# Substitutions in a helical minibinder against the de novo protein ABLE

The starting design was an 89-residue minibinder that laid two helices against the helical surface of its target, the de novo designed protein ABLE. All structures and binding effects described here came from computation rather than measurement.

Target sequence: SVKSEYAEAAAVGQEAVAVFNTMKAAFQNGDKEAVAQYLARLASLYTRHEELLNRILEKARREGNKEAVTLMNEFTATFQTGKSIFNAMVAAFKNGDDDSFESYLQALEKVTAKGETLADQIAKAL

Starting binder: MSKEEEIKEELEEVKEKEEELDEKFYKQLAELIKDKDEKYNKVEKSGSGDSKEEVKEIEKEFDERLDELLDEFDEEFKELMEEKEKIFS

In silico complex, binder last:
Amino acid sequence: SVKSEYAEAAAVGQEAVAVFNTMKAAFQNGDKEAVAQYLARLASLYTRHEELLNRILEKARREGNKEAVTLMNEFTATFQTGKSIFNAMVAAFKNGDDDSFESYLQALEKVTAKGETLADQIAKAL
Amino acid sequence: MSKEEEIKEELEEVKEKEEELDEKFYKQLAELIKDKDEKYNKVEKSGSGDSKEEVKEIEKEFDERLDELLDEFDEEFKELMEEKEKIFS
Repeated sequence: SVKSEYAEAAAVGQEAVAVFNTMKAAFQNGDKEAVAQYLARLASLYTRHEELLNRILEKARREGNKEAVTLMNEFTATFQTGKSIFNAMVAAFKNGDDDSFESYLQALEKVTAKGETLADQIAKAL
Repeated sequence: MSKEEEIKEELEEVKEKEEELDEKFYKQLAELIKDKDEKYNKVEKSGSGDSKEEVKEIEKEFDERLDELLDEFDEEFKELMEEKEKIFS
């Protein structure tokens, strides 16, 4: 059960990365309508990912899996950082502030890389 | 007050701290981006033929300061998560 929910969270995370990369390409091509659609999809994926993380964390607590709880809390911290950057990026897009948008993209890429490292560790702890 | 009500109140207090930390992070990140933009504007106004190297230095400084900000936020959030886990113990 916890492994099944983790597999779904990993799939959502992988889809989010793929959508993010496609959105970045659309932005570089000046396709603002496509960027808006991808940002909406990313917001939906962030919401779903957060729901799954909360369920996995709750189950890890109930099972007494302290290593998993520790790693899941670290991942949640990284996820919240990414969510904050994403929200700022969406605001920059709505304001037409392309320079800030690119800076938020850079920040989000760093956070995503950290998240991937933590995900590997969590997979081993579950 | 019941044990369940105490846990709920403690979790709400942590949630408030998380929201305050998130707002602090956003403000500091926005300031960092603003500082980068101001430096780009100075390079453009200077009309220097060496703008490629100056832009490279601006981006390097931004990258370094961004790493520092992310490390600081990760540590502060980690401390909140530790506080949260005490509530569940």

On binder helix 1, F25, L29 and I33 lay along the target from T81 and I85 to Y104 and S100. On helix 2, L66 and L70 rested against target A107, K110 and V111, while D63, D67 and D74 paired with target K110 and K114. Farther along, binder E85 formed a salt bridge with target R61. Each candidate was made from, and compared with, the leading design at the time, called the reference.

## Candidate 1

Together, F25L, I33T, D63E and E85Y probably impaired predicted binding. Binder L25 only grazed target T81, S84 and I85, and T33 gained a hydrogen bond to target S103 but left Y104. Binder E63 still paired with target K110. Binder Y85 reached target N54 and L57 but gave up the R61 salt bridge. These losses may have outweighed the new contacts.

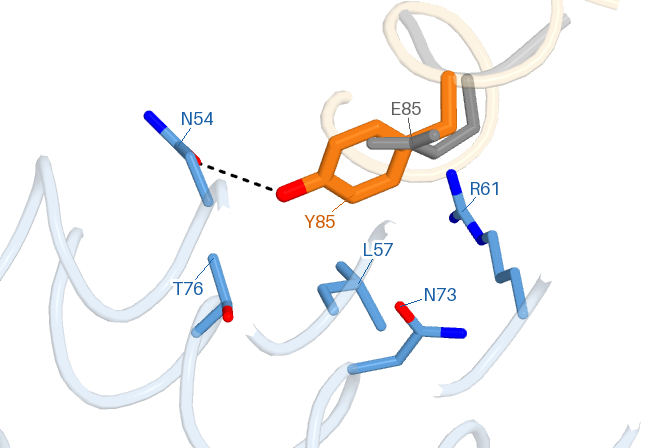
E85Y near target N54, L57, R61 and N73, with the old binder laid onto the new pose (old side chain gray, new orange, target residues blue). Only one of the repeated predictions is pictured each time, with dashes for its possible hydrogen bonds; the text follows the consensus of the predictions, so the two can differ.

## Candidate 2

For Y26T with F88L, predicted affinity showed a large improvement over the reference. Binder Y26 had rested on target A88, whereas T26 only brushed S84. Binder L88 touched target R61 more lightly than the phenylalanine had. Removing bulky rings may have let the helices settle, although the contacts did not explain the gain. This became the reference.

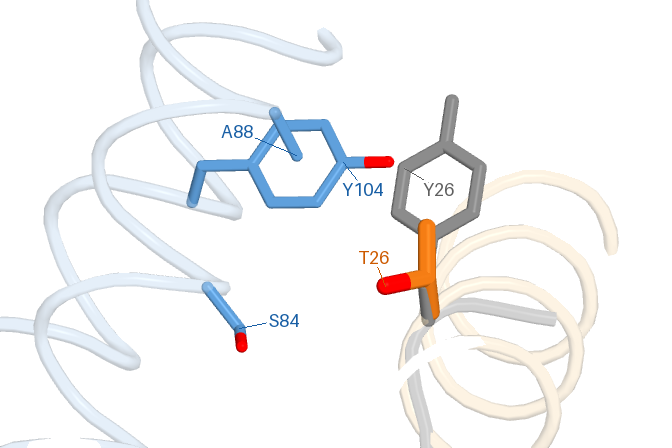
Y26T beside target S84, A88 and Y104.

## Candidate 3

The variant carrying L66Q, F77A and K78Q had sharply decreased predicted affinity. No reliable binding arrangement emerged. In the reference, binder L66 had covered target A107 and K110, F77 had met target A77, and K78 had lain against target E74. A polar group at 66 and a mere methyl at 77 plausibly removed nonpolar support.

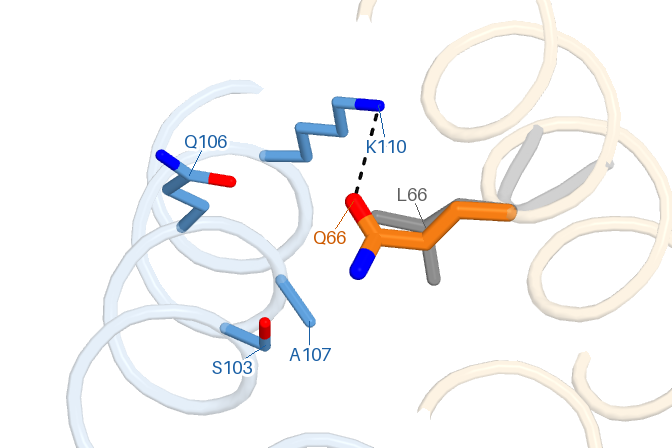
L66Q with target S103, Q106, A107 and K110.

## Candidate 4

According to the model, D63E with L70D likely diminished binding substantially. Binder E63 kept the salt bridge to target K110. Binder D70 formed one with target K114 but abandoned the leucine's packing against K110 and V111, suggesting that a charge pair was a poor exchange for nonpolar cover here.

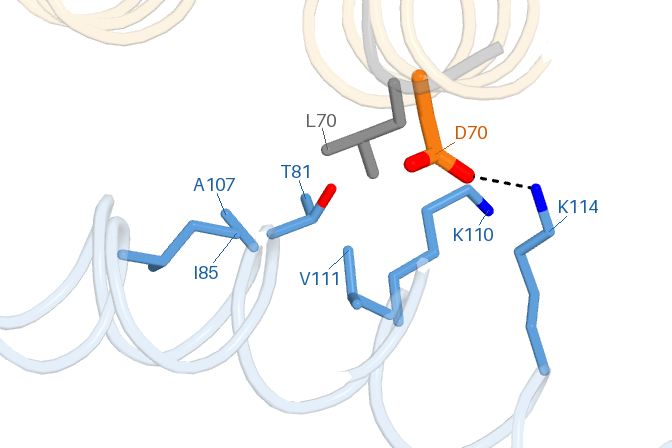
L70D among target T81, I85, A107, K110, V111 and K114.

## Candidate 5

With L66V, L70M, K78I and E85S, the modelled interaction suffered badly. Binder V66 and M70 kept their predecessors' partners, and I78 added target A77. Binder S85 hydrogen-bonded to target R61 and N73 but lacked the glutamate's salt bridge and packing, including that on V69. This was the clearest loss, though the other substitutions may have contributed.

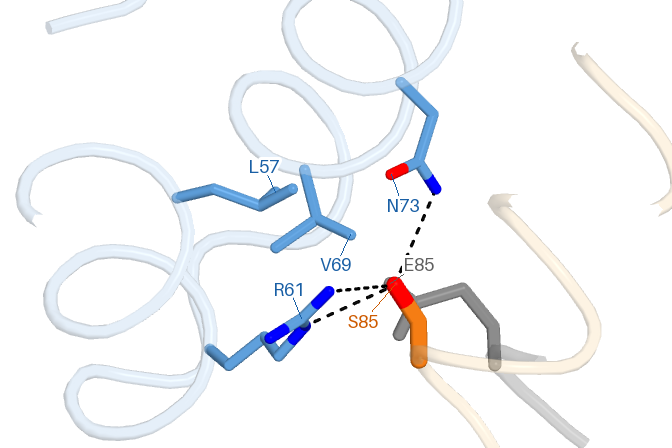
E85S facing target L57, R61, V69 and N73.

## Candidate 6

L29Y with K84Y probably caused a large drop in predicted binding. The model could not place this binder with confidence. Binder L29 had sat against target Y104, while K84 had scarcely reached target R61. A tyrosine may have been too large for position 29, but the two effects were not separated.

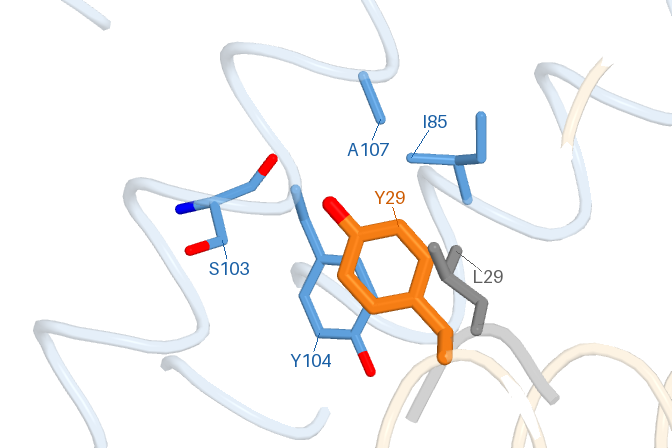
L29Y near target I85, S103, Y104 and A107.

## Candidate 7

For D37E, L66H and E85F, computed affinity showed a steep decline from the reference. The binding arrangement was uncertain, leaving only the old contacts as a guide. Binder D37 had hydrogen-bonded to target S100 near the acidic D97 and D99, and glutamate retained its charge. Histidine put a polar ring at the site facing target A107, and phenylalanine could not form a salt bridge with target R61.

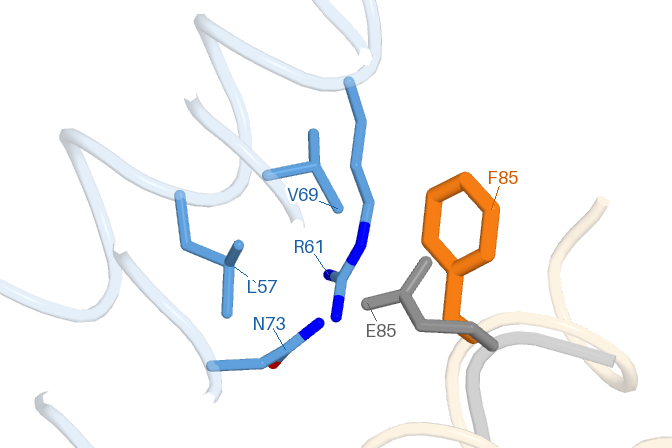
E85F with target L57, R61, V69 and N73, the variant laid onto the earlier design's pose.

## Candidate 8

The variant with D63A, D71S and K78L roughly matched the reference in predicted affinity. Binder A63 lost the salt bridge to target K110, position 71 made no lasting contact either way, and L78 added target N73 to its contact with E74. The bridge was perhaps dispensable, or offset by the new packing. The reference was unchanged.

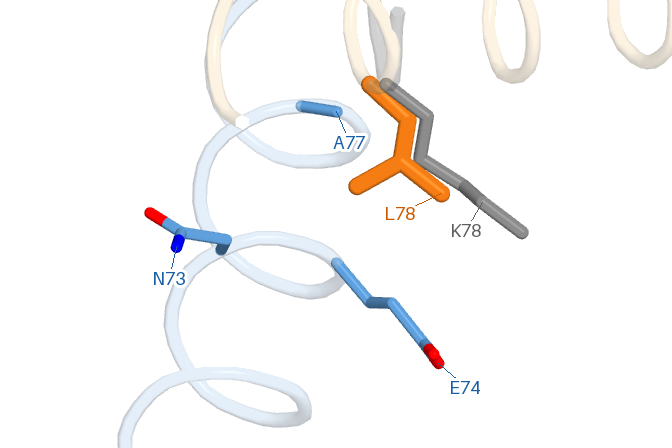
K78L against target N73, E74 and A77.

## Candidate 9

In the model, I33V, Y40R and K78L likely enhanced binding. The smaller binder V33 still met target S100, S103 and Y104, and neither residue at 40 engaged the target steadily. Binder L78 again spanned target N73 and E74, and D37 gained contact with target D99. Because K78L had also appeared in a neutral candidate, it could not be credited alone. All three were carried forward.

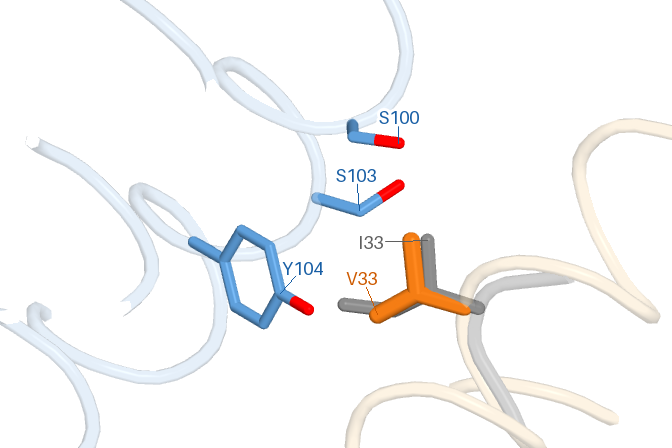
I33V beside target S100, S103 and Y104.

## Candidate 10

With F25L and L88E, the predicted interaction suffered severely. Binder L25 kept target T81 and S84 but no longer reached I85. Binder E88 formed a salt bridge with target R61, while E85 lost its packing on target V69 and N73. The added acid may have competed with E85 for the arginine.

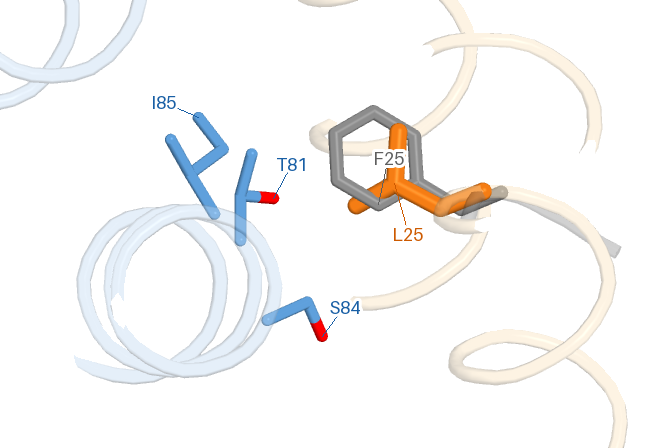
F25L over target T81, S84 and I85.

## Candidate 11

D37S, L70I, F73N and M81L together probably improved modelled binding. Serine at binder position 37 removed a negative charge near target D97 and D99, likely easing repulsion. Binder I70 preserved the packing on target K110 and V111, and L81 added target A77. Binder F73 had no stable partner in the reference, whereas the asparagine hydrogen-bonded to target T81. Binder D71 and D74 also gained contacts with target K114 and T78, respectively. The set became the reference.

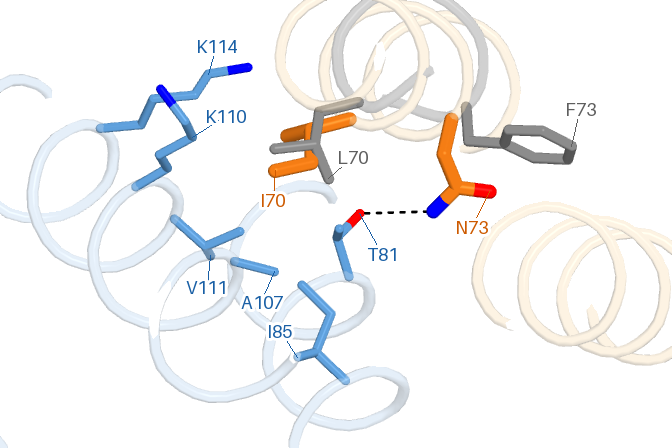
L70I and F73N near target T81, I85, A107, K110, V111 and K114.

## Candidate 12

For D22E, D67N, I70Q and D71E, predicted affinity declined from the reference. Binder E22 lost the hydrogen bond to target S84, while N67 and E71 lost salt bridges to target K110 and K114. Binder Q70 bonded to the backbone of target A107 instead of covering K110 and V111. New hydrogen bonds apparently did not replace the charge pairing and nonpolar packing.

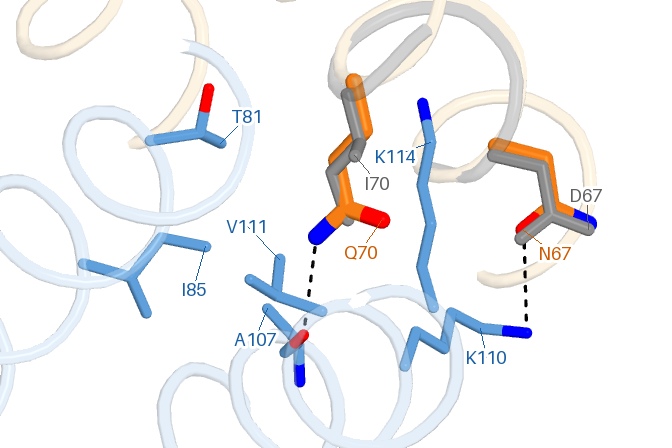
I70Q and D67N with target A107, K110, V111 and K114.

## Candidate 13

The variant bearing F25T, L29A, E59R and F62L had greatly decreased computed affinity. Binder T25 retained only target S84, and A29 left target I85 and hardly reached Y104. Binder L62 drew back from target S103, and R59 lost a faint contact with target Q106. Shrinking several nonpolar side chains likely left the interface underfilled, despite new polar contacts elsewhere.

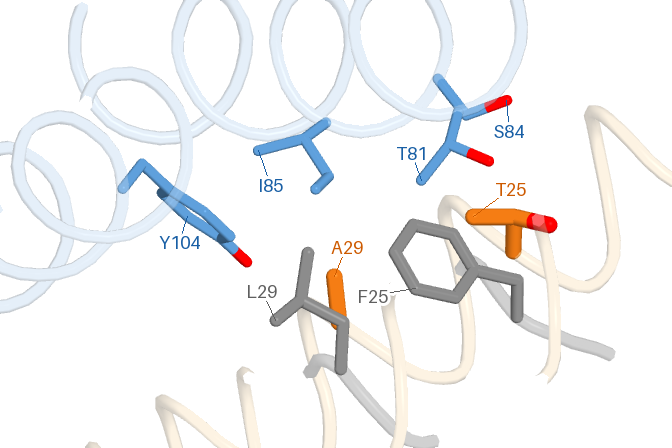
F25T and L29A facing target T81, S84, I85 and Y104.

## Candidate 14

By the model's account, F25L with L81S likely diminished binding. Binder L25 held only target T81, and nearby L29 lost target I85 and Y104. Binder S81 kept target N73 but not T76 or A77. Both replacements seemed too small to fill their sites.

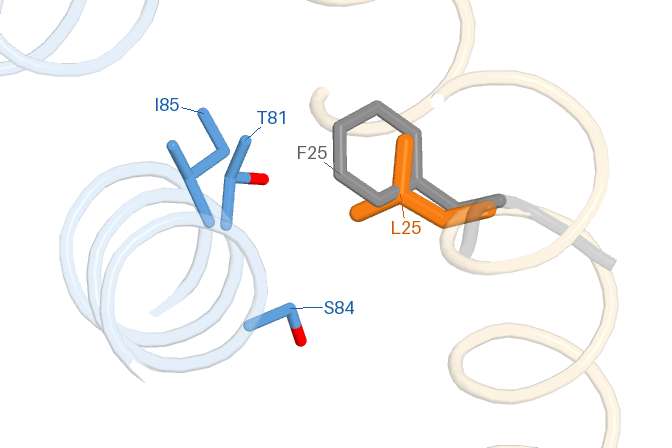
F25L beside target T81, S84 and I85.

## Candidate 15

With D22T and E59Q, the predicted interaction was essentially unaffected. Binder T22 lost the hydrogen bond to target S84, while Q59 gained one to target Q106. Binder D63 still touched target K110 but without a salt bridge. These polar contacts appeared minor or interchangeable, and the reference was retained.

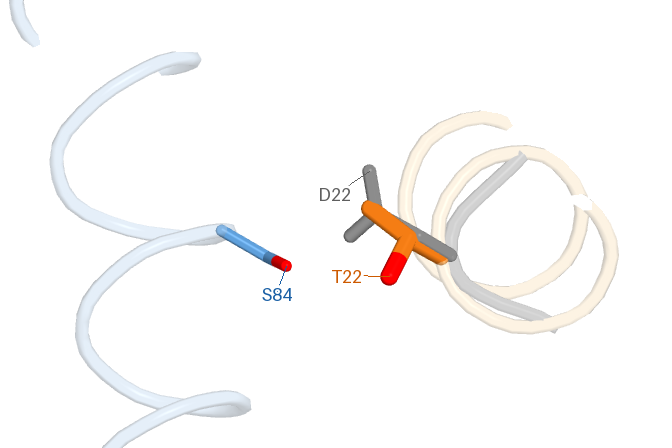
D22T next to target S84.

## Candidate 16

D22S, L81P and E85D probably impaired computed binding by a wide margin. Binder S22 kept the bond to target S84. The shorter binder D85 preserved its polar links to target R61 and N73 but lost its packing on V69 and N73. Binder P81 lost target T76 and A77 and, lacking a backbone amide hydrogen, may have distorted helix 2.

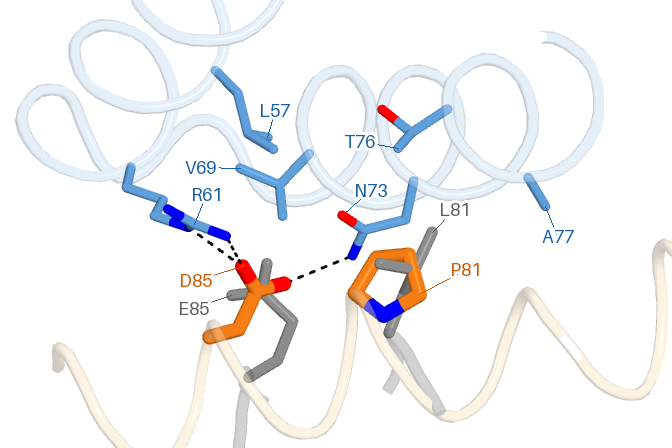
E85D and L81P with target R61, V69, N73, T76 and A77.

## Candidate 17

For D67E with E85P, predicted affinity fell below that of the reference. Binder E67 kept its charge but lost the salt bridge to target K110, suggesting that length mattered too. Binder P85 only skimmed target R61, forfeited the contacts with V69 and N73, and may have disturbed the helix.

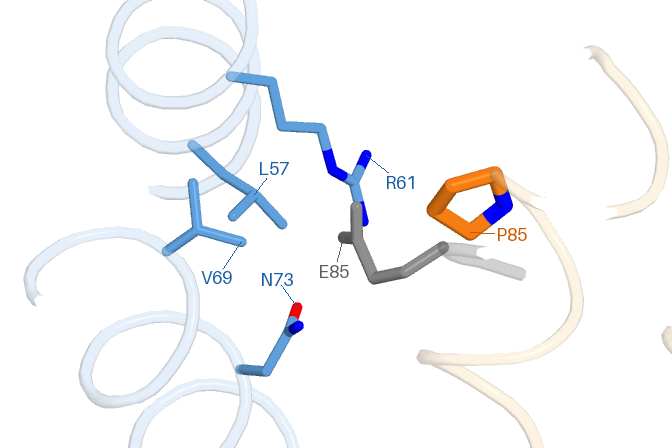
E85P near target L57, R61, V69 and N73.

## Final design and target preferences

Candidate 11 was the best design overall, with a confidently modelled interface and far better predicted binding than the start. It carried Y26T, I33V, D37S, Y40R, L70I, F73N, K78L, M81L and F88L.

Final binder: MSKEEEIKEELEEVKEKEEELDEKFTKQLAELVKDKSEKRNKVEKSGSGDSKEEVKEIEKEFDERLDELIDENDEEFLELLEEKEKILS

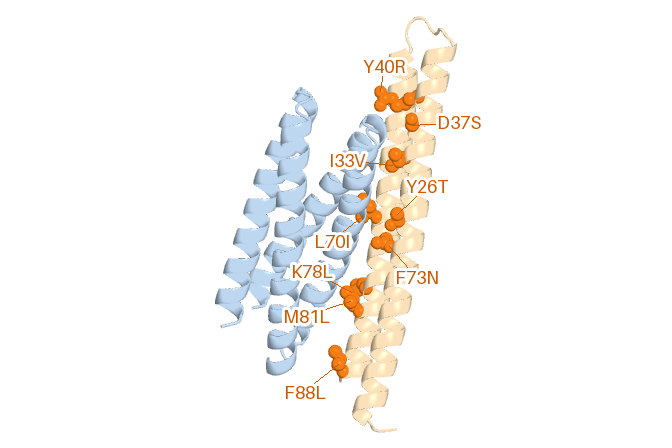
The final complex, with the target pale blue, the binder pale orange and side chains differing from the start as orange spheres.

Because substitutions came in groups, preferences at single positions remained inferences. The predictions favored a well-fitted nonpolar face on the binder: phenylalanine at 25 over target T81 and I85, leucine at 29 and valine at 33 against target Y104, leucine at 66 and isoleucine at 70 along target A107, K110 and V111, and phenylalanine at 77 and leucine at 81 near target A77.

Among polar binder residues, they favored aspartates at 67, 71 and 74 facing target K110 and K114, asparagine at 73 toward target T81, and a neutral residue at 37 beside target D99. Glutamate at 85 both paired with target R61 and packed on V69, and every candidate replacing it fared worse. Binder positions 22, 59 and 63 appeared more tolerant.

The predictions argued against bulky rings at binder positions 26 and 88 together, smaller side chains at 25, polar residues at 66 or 70, a second acid beside target R61, and proline near the end of helix 2.